Designing a minibinder for a helical patch on an LCCL domain protein

How does a small protein hold on to a surface where a bulky tryptophan, small nonpolar side chains, hydroxyl groups and charges all lie close together? Covering the greasy parts can pay, but any polar group shut away from water needs a new partner. That is the problem posed by a largely helical site on our target, an LCCL domain-containing protein from the fungal family Orbiliaceae. Every structure and binding outcome here comes from computational prediction, and none is measured.

The target sequence is: MSAPSDMTVANITGKYAMNSKGCKNTDEILKGQGIGWGKRTALSVAPVTITITQTKPADGSAEVLQVESVALKVISSSETIILDGETRKSVHPLWGNITLSAKKIKIADISAETLKEGPWLGEEVIEVIAENETDVKSAKWTAVQIWGFQTINGEHRYFRRVRLTHSGEPIDGHMLYDYSPIDA

The starting minibinder, 71 residues long, is: DNDDDKYMMILTAKDPKARLYRVDEGGKREFLAVIDGDDPNSLDKIDKYRDKYPGLEFYLLEEDGNLIRVA

Here is the predicted structure of the unmutated complex.
Amino acid sequence: MSAPSDMTVANITGKYAMNSKGCKNTDEILKGQGIGWGKRTALSVAPVTITITQTKPADGSAEVLQVESVALKVISSSETIILDGETRKSVHPLWGNITLSAKKIKIADISAETLKEGPWLGEEVIEVIAENETDVKSAKWTAVQIWGFQTINGEHRYFRRVRLTHSGEPIDGHMLYDYSPIDA
Amino acid sequence: DNDDDKYMMILTAKDPKARLYRVDEGGKREFLAVIDGDDPNSLDKIDKYRDKYPGLEFYLLEEDGNLIRVA
Repeated sequence: MSAPSDMTVANITGKYAMNSKGCKNTDEILKGQGIGWGKRTALSVAPVTITITQTKPADGSAEVLQVESVALKVISSSETIILDGETRKSVHPLWGNITLSAKKIKIADISAETLKEGPWLGEEVIEVIAENETDVKSAKWTAVQIWGFQTINGEHRYFRRVRLTHSGEPIDGHMLYDYSPIDA
Repeated sequence: DNDDDKYMMILTAKDPKARLYRVDEGGKREFLAVIDGDDPNSLDKIDKYRDKYPGLEFYLLEEDGNLIRVA
């Protein structure tokens, strides 16, 4: 399902259902993040939906994304993401202890060529950087994601690219979403 | 009765397998197939069973024996 043709990262408020046929290397990325085959396979067959509410505070402080995710029919998460670039700790039901930062950046400032592939629509994208907080049993990883909109098969689509750095070669993937209005 | 039969796939994590069963009206499971999670084609094979059995249910079996429906 297309998003409105004028939608950009200025406001991504909406409901997004992951379109598994339009995704690439999601299993490989989860594996590199230490997620076991059972959970990865469950996630590959389960409906995954996210609801995003983006607000711009009246006092001019950084924009906020409220992200509500539902997977596995019984697992949900609620995250508040502040687009100020500051690193914050979080505990995620899938990834455990992580740090996360997020900010809007210009498309030209995307550092990795595989994350730039597109074209990305609009002037800006959202960069999200997550890292696990390792213990003695976990291998370190860093996931850099770019969130924005691309034209996919002639349609204006919410799209995410991911580059995972871990103990092996970096893994590049992407995720395609089907849009619907929150009120629908 | 074939019309009343249901199909389920049980996923395990430690011994990574997807096991396909037919379940009759009485809840009795008949094992039909197993997919090895180490198979590089495992997800593609699972997708083929999803196409073959549109009502296929998926469950995750936790180490404590708890069976959680995931799809």

In the starting model, the binder sets several strands and its first helix against the target's Trp37, Gly38, Thr41, Ala42 and Val45, while its last strand reaches the target loop around Leu72. In each round a script makes mutations in the baseline, meaning the best binder so far.

Round 1 tries D47H in the binder's first helix, where Asp47 has no consistent contact with the target. The predicted outcome for engagement of the target is an improvement, and D47H joins the baseline. His47 hydrogen-bonds to the target's Ser44 and rests against both Ser44 and Val45. Histidine probably suits this spot because its ring offers polar nitrogens to the serine and a flat surface to the valine.

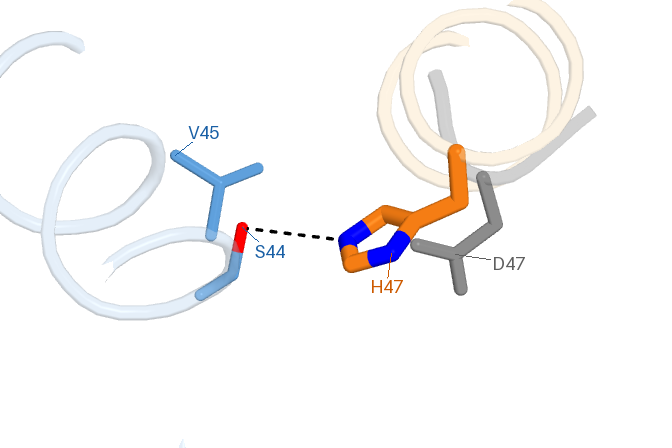
D47H beside the target's Ser44 and Val45, with the old side chain in gray, the new one in orange and target residues in blue. Dashes in these pictures mark polar contacts in a single prediction; only those that persist from model to model count as bonds in the text.

Round 2 combines H47Q, which replaces that histidine, with V70Y in the fifth strand, where Val70 sits against the target's Ala42 and Leu72. With this pair, predicted binding suffers badly, and the baseline stays. The binder cannot be placed reliably, so there are no new contacts to inspect, and this round alone cannot divide the blame.

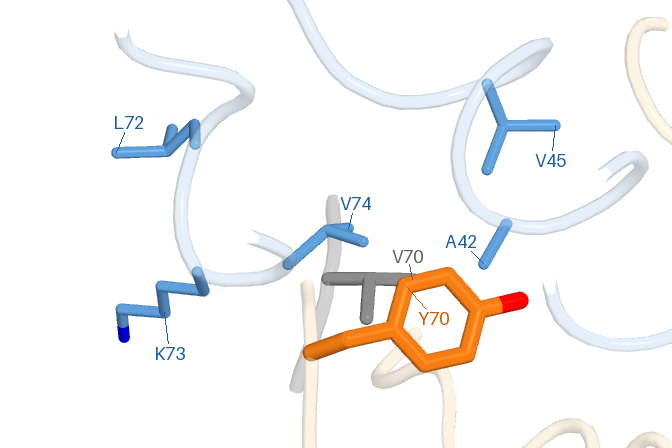
V70Y with the target's Ala42, Val45, Leu72, Lys73 and Val74.

Round 3 makes V70Y alone, changing the same valine next to the target's Ala42 and Leu72. Placed in the baseline, it seems unfavorable to modelled binding and is dropped. Again no dependable arrangement emerges, perhaps because tyrosine is too large for the space valine fills. The loss is smaller than in round 2, suggesting that H47Q adds harm of its own.

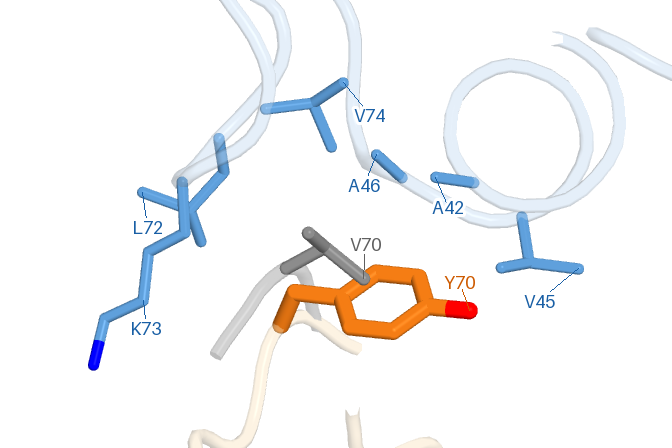
V70Y among the target's Ala42, Val45, Ala46 and Leu72 through Val74.

Round 4 tests K17R in the second strand, where Lys17 only grazes the target's Trp37. The computed outcome is essentially no change, so lysine stays. Arg17 is just as peripheral. Around that tryptophan, the binder gains a contact from Ala18 and a hydrogen bond from Ser42 but loses the backbone hydrogen bond from Gly37, shifts that may cancel out.

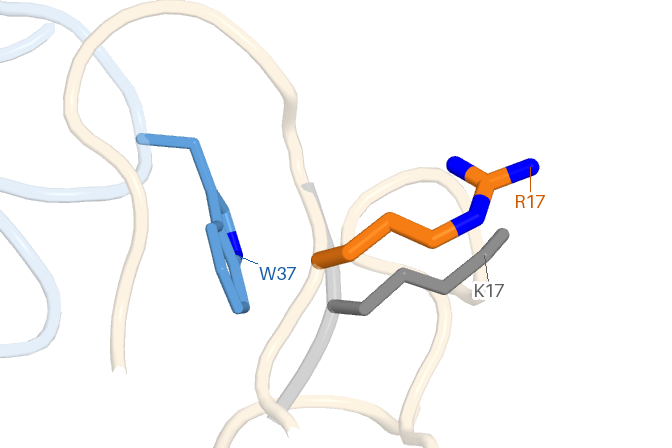
K17R and the target's Trp37.

Round 5 reverses the charge of the same lysine, at the fringe of the target's Trp37, with K17E. Predicted binding is largely unaffected, and the baseline holds. Glu17 hardly meets the tryptophan, though the binder's Ser42 again gains a hydrogen bond to it. Charge at position 17 appears to matter little.

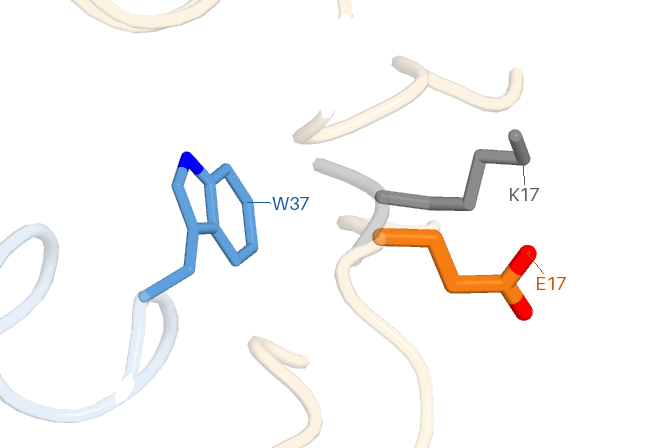
K17E and the target's Trp37.

Round 6 pairs P16L with K17I in the second strand, where Pro16 lies against the target's Trp37 and Lys17 skims it. Together they seem unfavorable to computed binding, and neither is kept. Leu16 and Ile17 meet the tryptophan much as their predecessors do. Elsewhere, the binder's Gly37 loses its hydrogen bond, His47 eases away from the target's Ser44, and Val70 trades the target's Leu72 for Val74. The pair may shift how the whole binder sits.

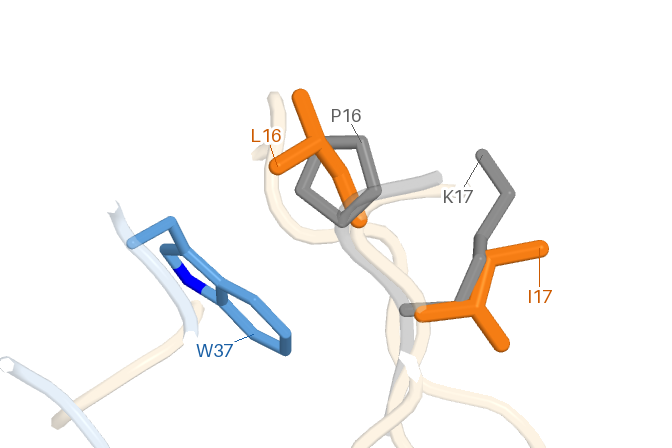
P16L and K17I with the target's Trp37.

Round 7 makes R50K in the first helix, where Arg50 has only glancing contact with the target's Ser44 and Val45. The predicted result is an improvement, and R50K is carried forward. Lys50 settles against Val45, although the binder's His47 loses its close packing with Ser44. Lysine keeps the positive charge, and its slimmer tip may let its hydrocarbon stem approach the valine more easily.

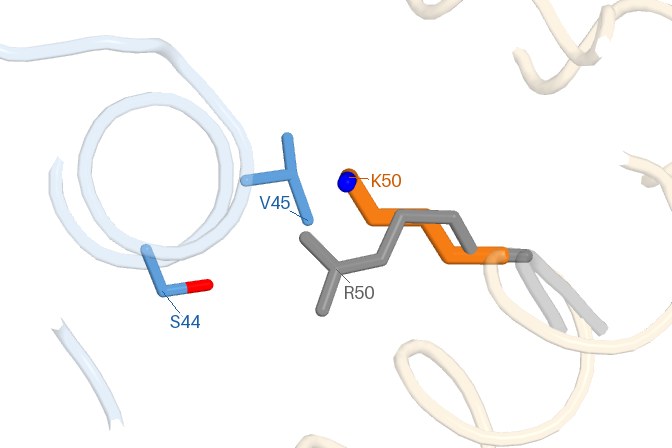
R50K with the target's Ser44 and Val45.

Round 8 tries L11N and H47Y. Leu11, in the first strand, touches the target's Trp37, Thr41 and Ala42, while His47 hydrogen-bonds to the target's Ser44 and leans on Val45. Modelled binding suffers severely, and both mutations are discarded. No trustworthy complex is predicted. A polar amide in a greasy contact and a larger ring beside the serine are both plausible causes.

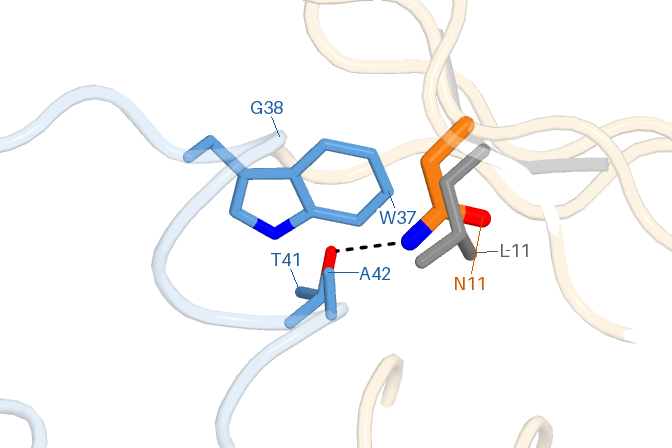
L11N with the target's Trp37, Gly38, Thr41 and Ala42.

Round 9 combines L11R with K50G, replacing that same leucine and the lysine resting on the target's Val45. In the prediction, the pair seems strongly unfavorable to binding, so the baseline is unchanged. With the binder's position uncertain, we can only infer why: arginine may force a charge into a nonpolar patch, while glycine removes a contacting side chain and tends to weaken helices.

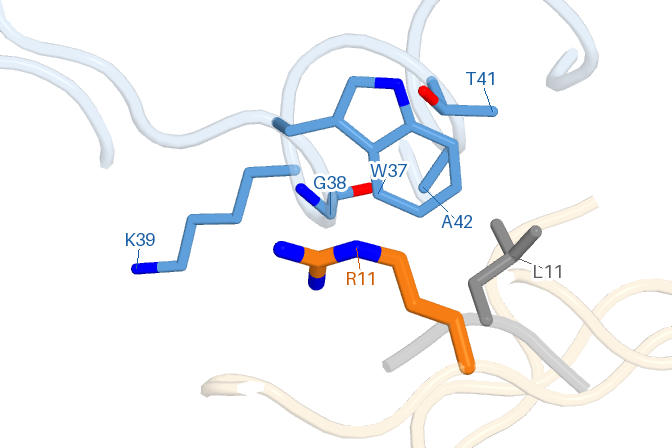
L11R, laid onto the earlier design's pose, with the target's Trp37, Gly38, Lys39, Thr41 and Ala42.

Round 10 tests L43W in the first helix, where Leu43 contacts the target's Asp27 and Thr41. The expected outcome for engagement is about the same, and leucine remains. Trp43 keeps both partners, reaches the target's Arg40 and Ser44, and hydrogen-bonds to Thr41. The contacts do not explain why this wider footprint brings no gain.

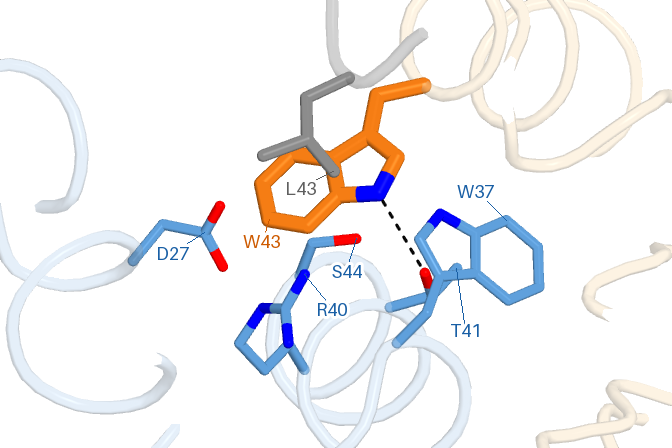
L43W with the target's Asp27, Trp37, Arg40, Thr41 and Ser44.

Round 11 makes H47Q alone, removing the ring that meets the target's Ser44 and Val45. Computed binding suffers, so histidine is retained. Gln47 finds no lasting contact, and the binder's Ile68 loses touch with the target's Val74. Glutamine can form hydrogen bonds too, so histidine's advantage probably lies in its compact, rigid shape.

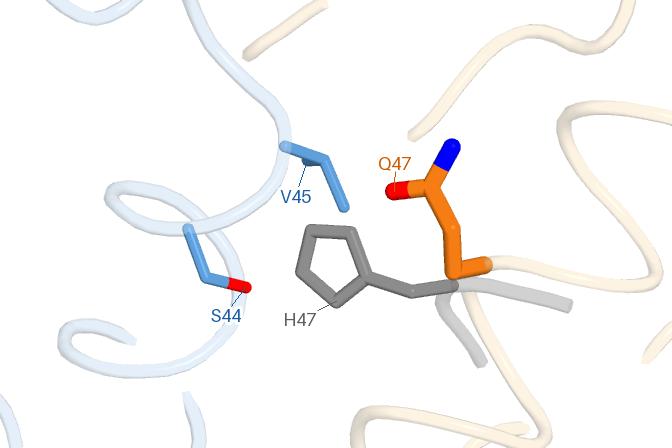
H47Q with the target's Ser44 and Val45.

Round 12 tries L11T, shortening the side chain that spans the target's Trp37, Thr41 and Ala42. It appears unfavorable to predicted binding and is set aside. Thr11 reaches only Thr41. The binder's Ala18 and Ile46 pick up contacts with Trp37 and Thr41 respectively, but its Gly37 hydrogen bond goes, and its Lys50 leaves the target's Val45. Threonine is probably too short and polar to bridge the patch as leucine does.

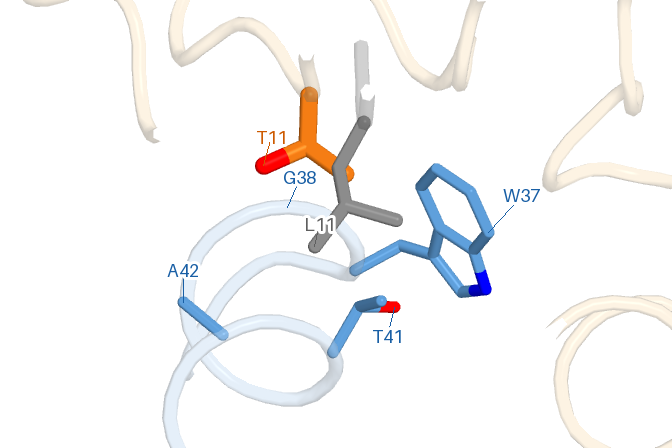
L11T with the target's Trp37, Gly38, Thr41 and Ala42.

Round 13 makes S42T in the first helix, where Ser42 lightly brushes the target's Trp37. The modelled outcome is no real change in binding, and the mutation is not adopted. Thr42 now presses against the tryptophan, and the binder's Ala71 reaches the target's Ala46. In exchange, the binder loses the contact of Ile46 with Trp37 and the hydrogen bond of His47 to the target's Ser44, possibly an even trade.

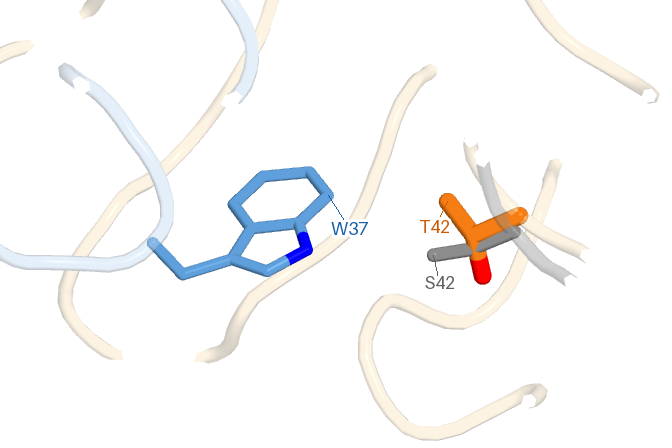
S42T and the target's Trp37.

Round 14 pairs T12D in the first strand with A13T in the following loop. Thr12 just reaches the target's Trp37 and Gly38, and Ala13 skims Gly38. Predicted binding improves, and both mutations enter the baseline. Asp12 has only faint contact with Trp37, as does Thr13 with Gly38, and the binder's Gly37 loses its backbone hydrogen bond. These contacts do not account for the gain, and neither mutation can be credited alone.

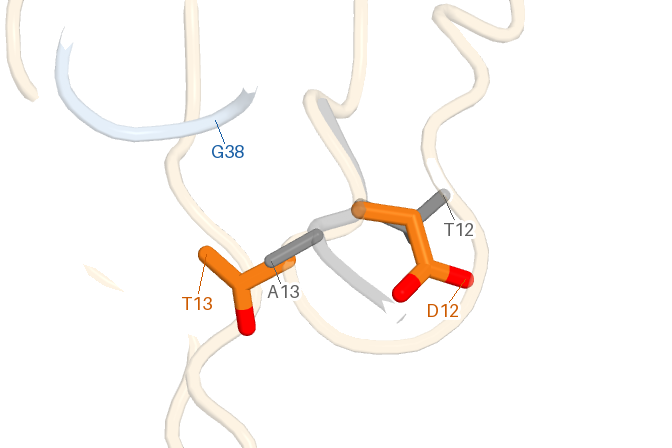
T12D and A13T with the target's Gly38.

Round 15 combines L11F with G37F. The binder's Leu11 covers the target's Trp37, Thr41 and Ala42, and its loop residue Gly37 sits at the edge of the tryptophan. The pair seems highly unfavorable to computed binding and is rejected. The model offers no reliable placement. Phenylalanine may crowd the space leucine fills, or the loop may need glycine's flexibility, or both.

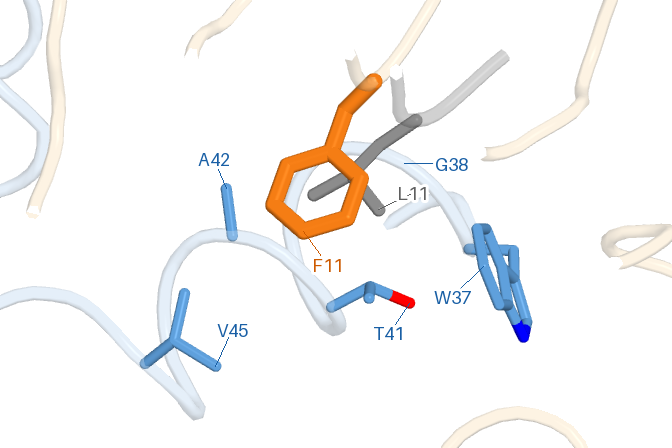
L11F with the target's Trp37, Gly38, Thr41, Ala42 and Val45.

Round 16 tries P16K and S42N, changing the second-strand proline that lies against the target's Trp37 and the helix serine that grazes it. The predicted outcome for engagement is an improvement, and both are kept. Lys16 preserves the contact with the tryptophan, and Asn42 hydrogen-bonds to it. Lysine's long chain can lie along an aromatic ring and asparagine reaches farther than serine, so either or both may help.

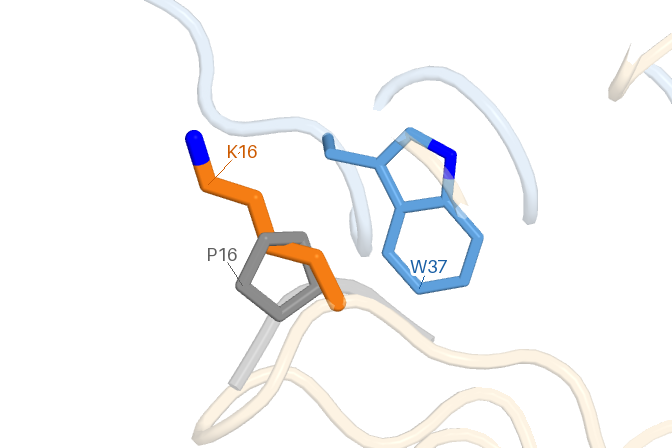
P16K and the target's Trp37.

Round 17 tests R69Q in the fifth strand, where Arg69 makes marginal contact with the target's Lys73, another positive residue. Modelled binding is about the same, and arginine stays. Gln69 brushes the target's Leu72, Lys73 and Val74, and the binder's Ala71 gains a contact with the target's Ala46. Any repulsion between the two charges is probably too weak to matter.

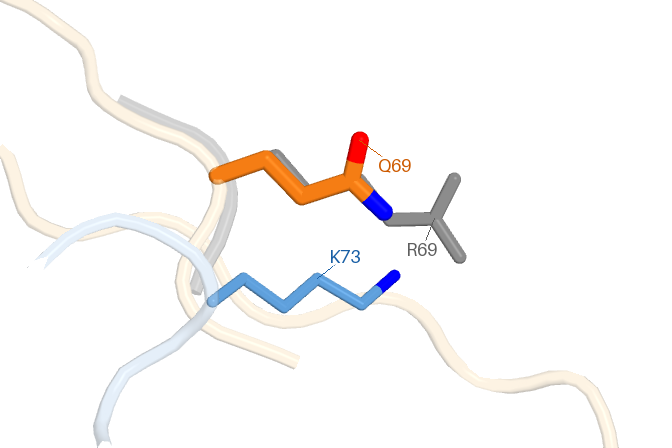
R69Q and the target's Lys73.

The best design overall is the baseline from round 16, carrying T12D, A13T, P16K, S42N, D47H and R50K. It is predicted to bind far better than the starting design, and its interface is modelled with confidence.

Its sequence is: DNDDDKYMMILDTKDKKARLYRVDEGGKREFLAVIDGDDPNNLDKIHKYKDKYPGLEFYLLEEDGNLIRVA

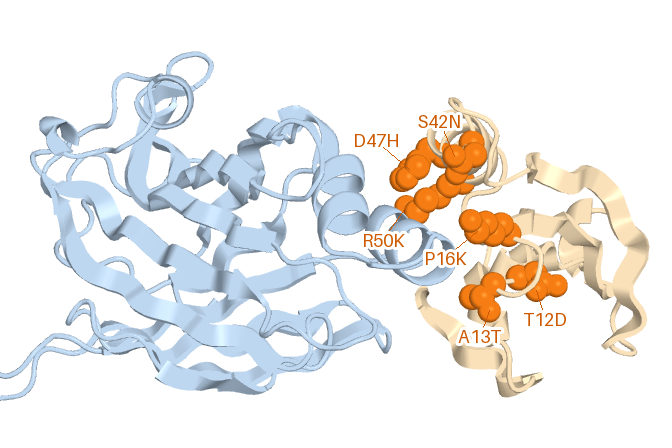
The whole final complex, with the target in pale blue, the binder in pale orange and side chains that differ from the start as orange spheres.

The predictions favor a binder that follows the target's helix from Trp37 to Val45 with well-fitted nonpolar contacts and nearby hydrogen bonds. Binder position 11 does best with leucine, which bridges the target's Trp37, Thr41 and Ala42. The binder's Lys16 and Ala18 also lie against that tryptophan, and its Asn42 supplies a hydrogen bond. Farther along, histidine at binder position 47 hydrogen-bonds to the target's Ser44, including its backbone, and joins lysine at position 50 against Val45. The binder's Phe58 and Ala71 also cover that valine, and its Leu60 covers the target's Gly38, though these positions are untested. Asp12 and Thr13 in the binder are favored as a pair, for unclear reasons.

The predictions argue against threonine at binder position 11, glutamine at 47, tyrosine in place of the compact valine at 70, and the Leu16 and Ile17 pairing. Asparagine, arginine and phenylalanine at 11 also look risky, though each is tested only alongside another mutation. Extra bulk at 43 and altered charge at 17 or 69 are tolerated, but bring no predicted gain.